# Designing a minibinder for a nuclear transport factor 2 family protein

The target is a nuclear transport factor 2 family protein from *Paraglaciecola*, or possibly one domain of it. The site comprises one face of its N-terminal helix and a nearby stretch of β-strand.

Target sequence: MNSTHTIEQVMVVLESYFDGLYHADSNILAPLFHSDARYVNTVAGDYMNYSMSEYLSTVKERKSPASLAQSRCDNVISIEIDGESMCFAKLSMMMLGREYLDYLTLIFSDGRWQIVSKVFSYKAIKGGL

Starting 70-residue binder: MSERNKLFLKLLSLVQKALEEVEEEIKEKEEEEDEKEKEDKEEEKRRLEAFLLKILAKKSGIWIRIFRSQ

This is the structural model for those sequences.
């Protein structure tokens, strides 16, 4: 077992995650998620707790940052791993006038790293302008 | 992908290469050494890995933590 190999595999998943969000592409996003995954918006007044199918449906309904020619602004803040079984990743990104903080929990299942929990918050970007 | 992420992956590749060289040295010695010496060298490798990952985090700005169950 090699921790750097696990970190590399997780980074590949996170890159696809950022790409899927930037393009609002459910075909990119769907295989990254475990079938039991939960999507949770924690912002007061905007709470939601969706299944993966519900989440992917919302992705299909929005305009992508790419279609609006927005600059990519996505970052990995931290990665915490437990061998080849569990990983917790903190991510930030700016999309569609909001700054997001995403907490992802990933597990190694069916020979690959899959997201089982996306819990996030956001704030409006000042001067929406 | 951000420039930090690109730097991170480049540095990670160098860390992997360094750890592979240490692993090859350990395998060359295992034929001549007893169980205690083998255990000591595996612990040295784990300590080196932790050290290199700490440097990687400092240079990239990406925080990394490895939990190791007993």

The binder's first helix lies against target Thr4, Ile7, Glu8 and Met11, while its second reaches Ser3 and Ile7. A binder strand pairs with the backbone of target Ile77, Ile79 and Ile81.

All structures and binding outcomes here are predictions from a modeled interface, not measurements. Each variant is compared with the parent sequence, the best design up to that point. Substitutions always refer to the binder.

## 1. p.Leu12Gln

What happens when this first-helix leucine becomes polar?

Result: The substitution is predicted to destabilize the complex. Leu12 rests against target Thr4, Ile7 and Glu8, whereas the glutamine variant cannot be placed reliably. An amide probably suits this patch less than a hydrocarbon does.

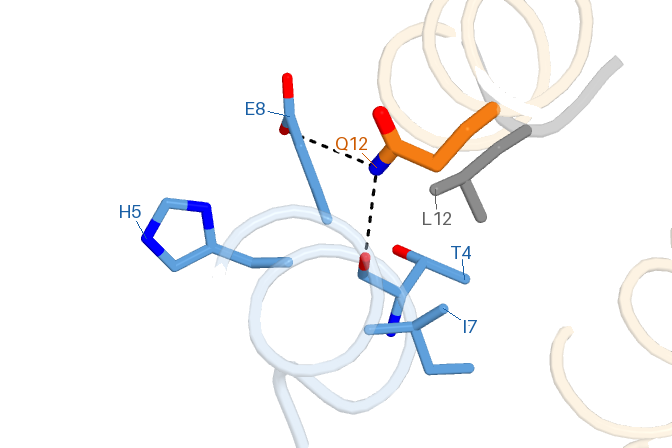
Position 12 in p.Leu12Gln with target Thr4, His5, Ile7 and Glu8, showing the old side chain in gray, the new in orange and target residues in blue. Each close-up shows one of several predicted models, with close polar atoms joined by dashes; the text follows the consensus of the predictions, so the two can differ.

## 2. p.Arg4Ile

How does isoleucine compare with arginine early in the first helix?

Result: Predicted stability is essentially unchanged. Arg4 hydrogen-bonds to target Asn75 and the Val76 backbone, while isoleucine makes no lasting contact. Binder Gln16 also loses its bond to the target Thr4 backbone. These bonds may be worth little because water can replace them.

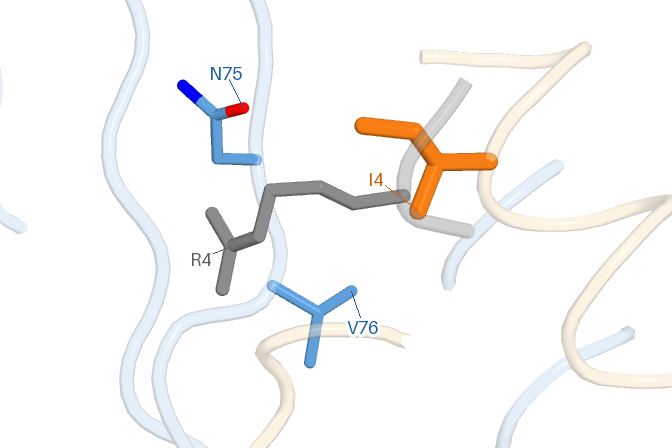
The p.Arg4Ile substitution beside target Asn75 and Val76.

## 3. p.Ser2Met

What does a longer side chain do in the N-terminal loop?

Result: The modeled complex is about as stable as before. Ser2 only grazes target Asp74, whereas methionine lies against Cys73 and Asp74. Binder Phe67 gains a backbone bond to target Gly83, and binder Ile66 loses contact with Ile81, with no clear net benefit.

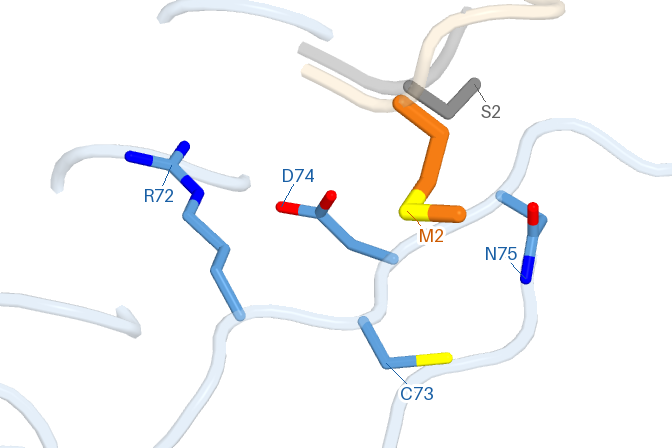
The p.Ser2Met substitution with target Arg72, Cys73, Asp74 and Asn75.

## 4. p.Phe8Trp

How does a larger aromatic ring fare in the first helix?

Result: Tryptophan is predicted to destabilize the complex. Phe8 covers the hydrophobic target residues Ile7 and Met11. The variant's position is uncertain, so crowding by the larger ring is only a plausible explanation.

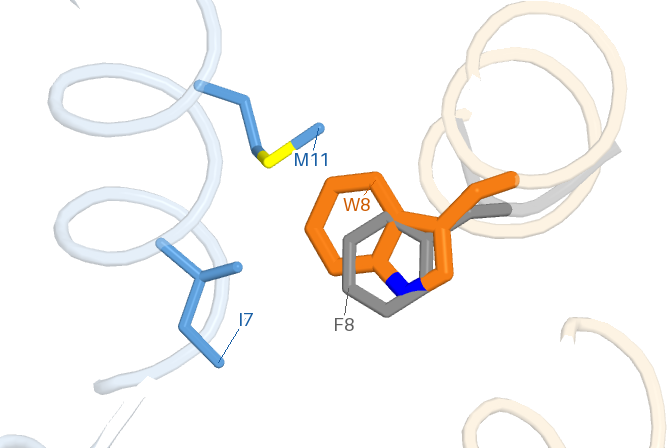
The p.Phe8Trp substitution near target Ile7 and Met11.

## 5. p.Phe67Arg

What follows from placing a charge at the end of the binder strand?

Result: Little change in stability is predicted. Like phenylalanine, arginine pairs with the target Ile81 backbone and touches Asp82. It adds a backbone bond to Gly83, and binder Arg68 gains a hydrogen bond to target Ser3. This position seems to work mainly through its backbone.

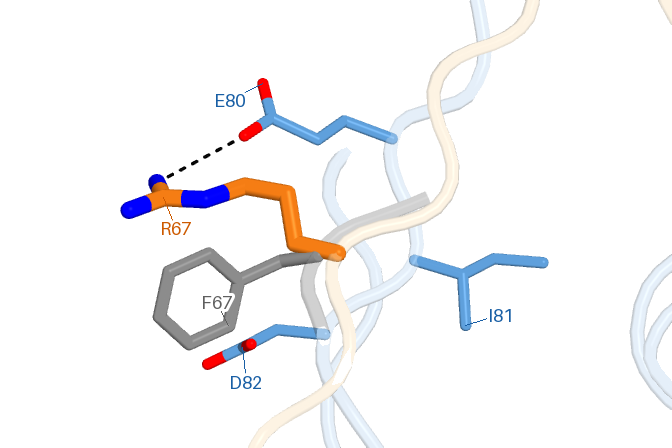
The p.Phe67Arg substitution alongside target Glu80, Ile81 and Asp82.

## 6. p.Arg4Ala

What if position 4 carries only a methyl group?

Result: The prediction is again neutral. The bonds to target Asn75 and Val76 disappear, as does the one from binder Gln16 to the Thr4 backbone. With isoleucine and alanine both tolerated, Arg4 appears dispensable.

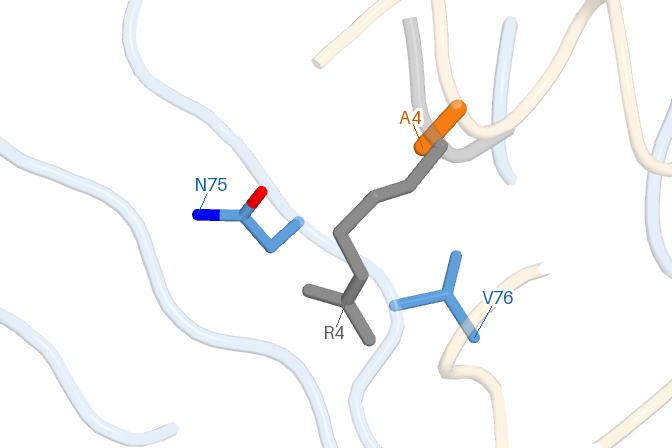
The p.Arg4Ala substitution beside target Asn75 and Val76.

## 7. p.Leu53Tyr

How does tyrosine compare with leucine in the second helix?

Result: This substitution is predicted to stabilize the complex strongly, and it enters the parent sequence. Tyrosine keeps leucine's contact with target Ile7 and adds a hydrogen bond to Ser3. A ring tipped with a hydroxyl plausibly suits this boundary between hydrophobic and polar surface.

Neighboring contacts shift too. Binder Val15 meets target Thr4, binder Ile64 meets Ile7, and binder Glu49 gains a bond to Ser3. Binder Gln16 gives up its bonds to the Thr4 backbone and Glu8.

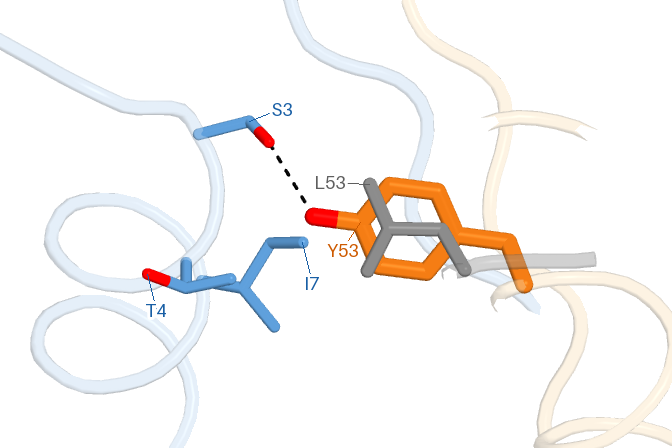
The p.Leu53Tyr substitution with target Ser3, Thr4 and Ile7.

## 8. p.Gly61Arg

What does arginine do in the loop before the binder strand?

Result: It is predicted to destabilize the complex. Both residues merely brush target Val76 and Ile77, so local contacts do not explain the outcome. Binder Ser69 loses its bonds to target Asp82, hinting that glycine's flexibility may help seat the strand.

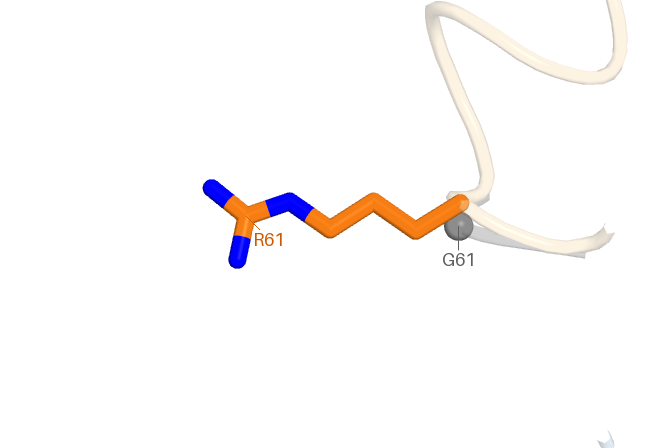
The p.Gly61Arg substitution, with no target residue close enough to be drawn.

## 9. p.Glu49Gln

What happens when this second-helix carboxylate becomes an amide?

Result: A large destabilization is predicted. Glu49 hydrogen-bonds to target Ser3, which glutamine scarcely reaches. Binder Val15 loses target Thr4, and binder Ser69 loses its bonds to Asp82. Ser3 lies at the start of a helix, where a negative charge is often favorable, so the charge may matter.

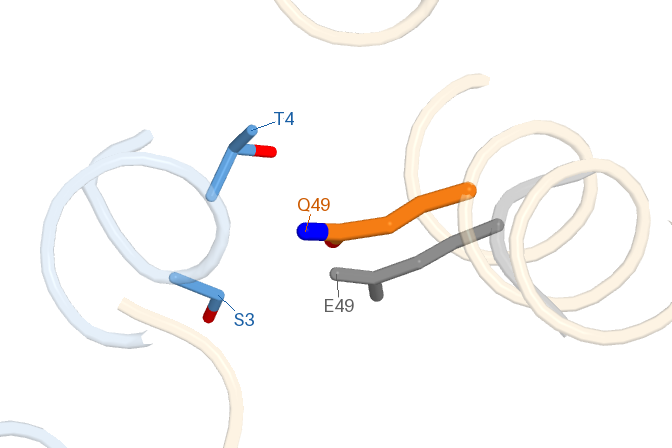
The p.Glu49Gln substitution near target Ser3 and Thr4.

## 10. p.Leu12Thr

How does a short, branched side chain fare at position 12?

Result: Threonine is predicted to destabilize the complex sharply. The variant has no dependable placement, so it is unclear what replaces leucine's contacts with target Thr4, Ile7 and Glu8. Threonine and glutamine are both more polar than leucine, suggesting that hydrophobic bulk matters here.

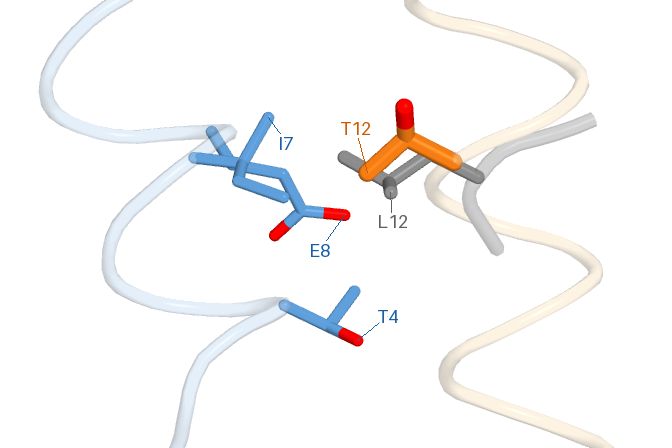
The p.Leu12Thr substitution with target Thr4, Ile7 and Glu8.

## 11. p.Arg68His

What does histidine change just beyond the binder strand?

Result: Predicted stability stays about level. Arg68 hardly contacts target Asp82, and histidine finds no consistent partner. Binder Ser69 loses its backbone bond to Asp82 but keeps its side-chain bond. Position 68 appears peripheral.

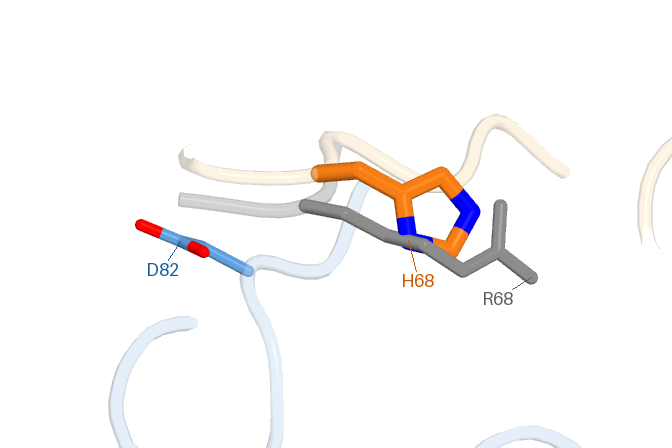
The p.Arg68His substitution near target Asp82.

## 12. p.Ile64Phe

What follows from an aromatic ring within the binder strand?

Result: The complex is predicted to be greatly destabilized. Both side chains touch target Ile7 and Ile79, but binder Glu49, Tyr53 and Ile66 lose bonds or packing with target Ser3. New contacts from binder Ile66 to Ile7 and binder Phe67 to Gly83 do not compensate. The larger ring may push the surrounding residues out of position.

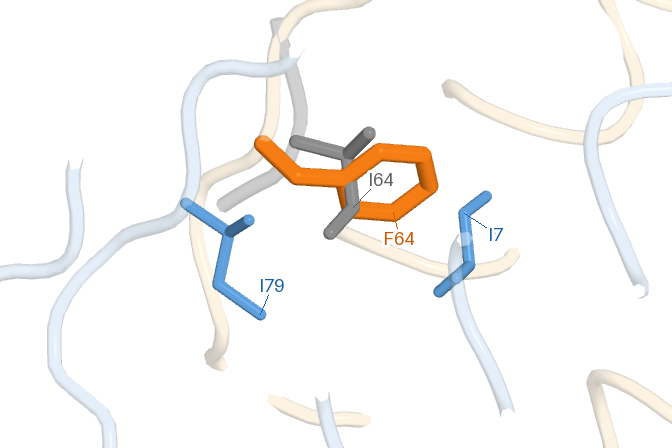
The p.Ile64Phe substitution with target Ile7 and Ile79.

## 13. p.Ser69Leu

How does leucine compare with serine in the C-terminal loop?

Result: Leucine is predicted to destabilize the complex. Ser69 hydrogen-bonds to target Asp82 through both backbone and side chain, while leucine makes only glancing contact. A hydroxyl probably suits that carboxylate better than a hydrocarbon does.

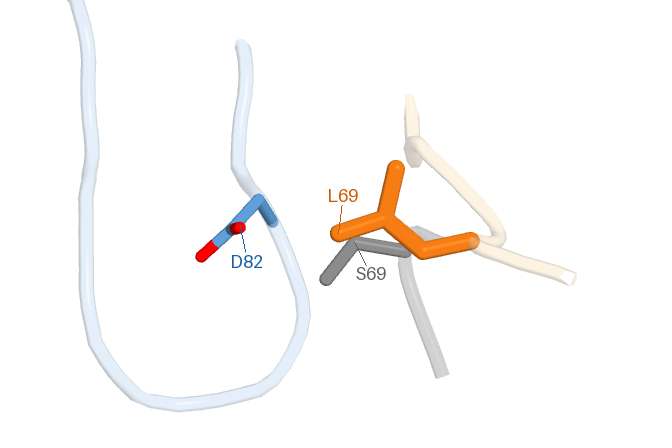
The p.Ser69Leu substitution beside target Asp82.

## 14. p.Asn5Arg

What does a long, positive side chain do at position 5 of the first helix?

Result: Arginine is predicted to stabilize the complex and joins Tyr53 in the parent sequence. Asn5 touches target Met11 and hydrogen-bonds to Glu15. Arginine lies along Met11 and Phe18, forms salt bridges with Glu15 and Asp74, and bonds to the Asp74 backbone. Its length and charge seem well matched to hydrophobic surface flanked by acids.

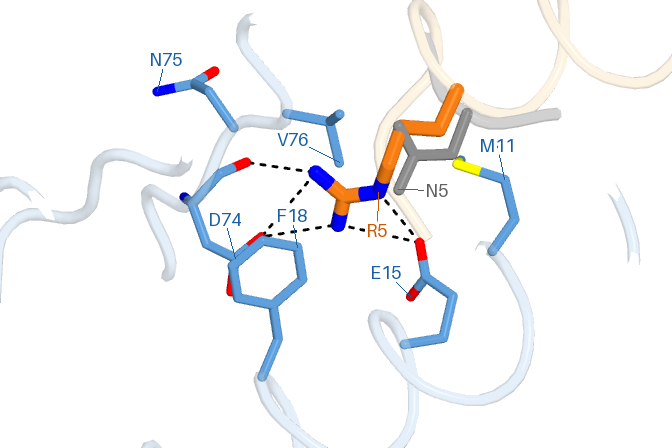
The p.Asn5Arg substitution with target Met11, Glu15, Phe18, Asp74, Asn75 and Val76.

## 15. p.Ile66Val

What happens when this strand residue is one carbon smaller?

Result: No appreciable change is predicted. Valine keeps isoleucine's contacts with target Ser3 and Ile81, and binder Tyr53 additionally touches Thr4. Either branched side chain appears adequate.

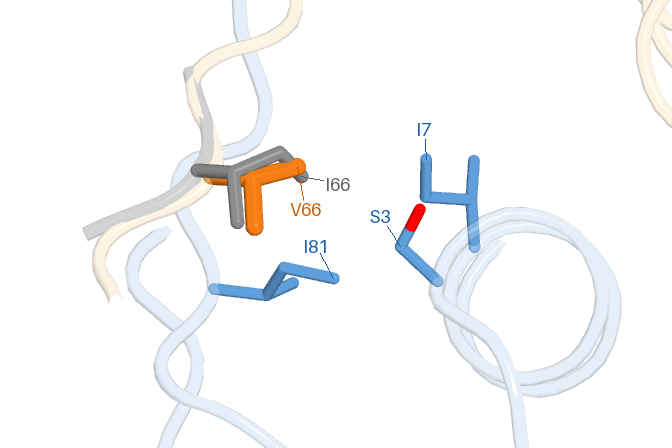
The p.Ile66Val substitution with target Ser3, Ile7 and Ile81.

## 16. p.Glu49Gln

How does glutamine at position 49 fare with Arg5 present?

Result: It is again predicted to destabilize the complex severely, although this time it keeps a hydrogen bond to target Ser3. Binder Val15 loses target Thr4, binder Tyr53 loses its bond to the Thr4 backbone, and binder Ser69 loses its backbone bond to Asp82. A new hydrogen bond from binder Gln16 to Thr4 and a salt bridge from binder Arg68 to Asp82 do not offset this. Both glutamine variants suggest that the charge matters beyond the hydrogen bond alone.

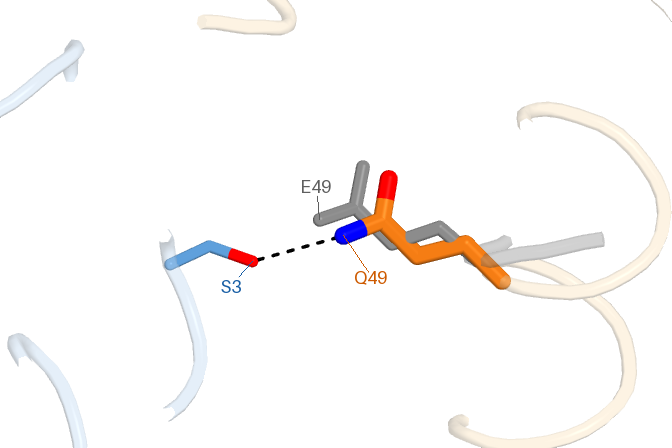
The p.Glu49Gln substitution near target Ser3.

## The final design

The best design is p.Asn5Arg/p.Leu53Tyr. It is predicted to form a much more stable complex than the starting binder, and its interface is modeled with confidence.

Final sequence: MSERRKLFLKLLSLVQKALEEVEEEIKEKEEEEDEKEKEDKEEEKRRLEAFLYKILAKKSGIWIRIFRSQ

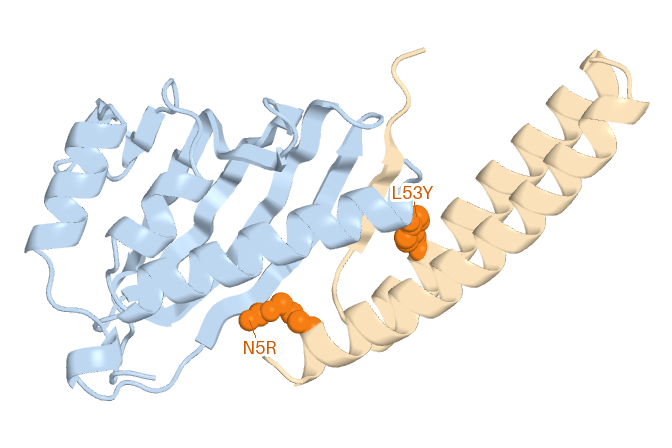
The whole final complex, with the target in pale blue, the binder in pale orange and the substituted side chains as orange spheres.

## What this target wants from a binder

The predictions favor a close hydrophobic fit around target Ile7, supplied by binder Phe8, Leu12 and Ile64. They disfavor polar residues at position 12, tryptophan at 8 and phenylalanine at 64.

Around that core, they favor specific polar partners: tyrosine at 53 and glutamate at 49 for target Ser3, arginine at 5 for target Glu15 and Asp74, and serine at 69 for target Asp82. Neutralizing position 49 and placing leucine at 69 are both predicted to be costly.

The final model also retains backbone pairing from binder Trp63, Arg65 and Phe67 to the target strand, with glycine preferred over arginine at 61. Positions 2, 4, 66, 67 and 68 tolerate the substitutions tried, so extra contacts alone do not guarantee a better predicted complex.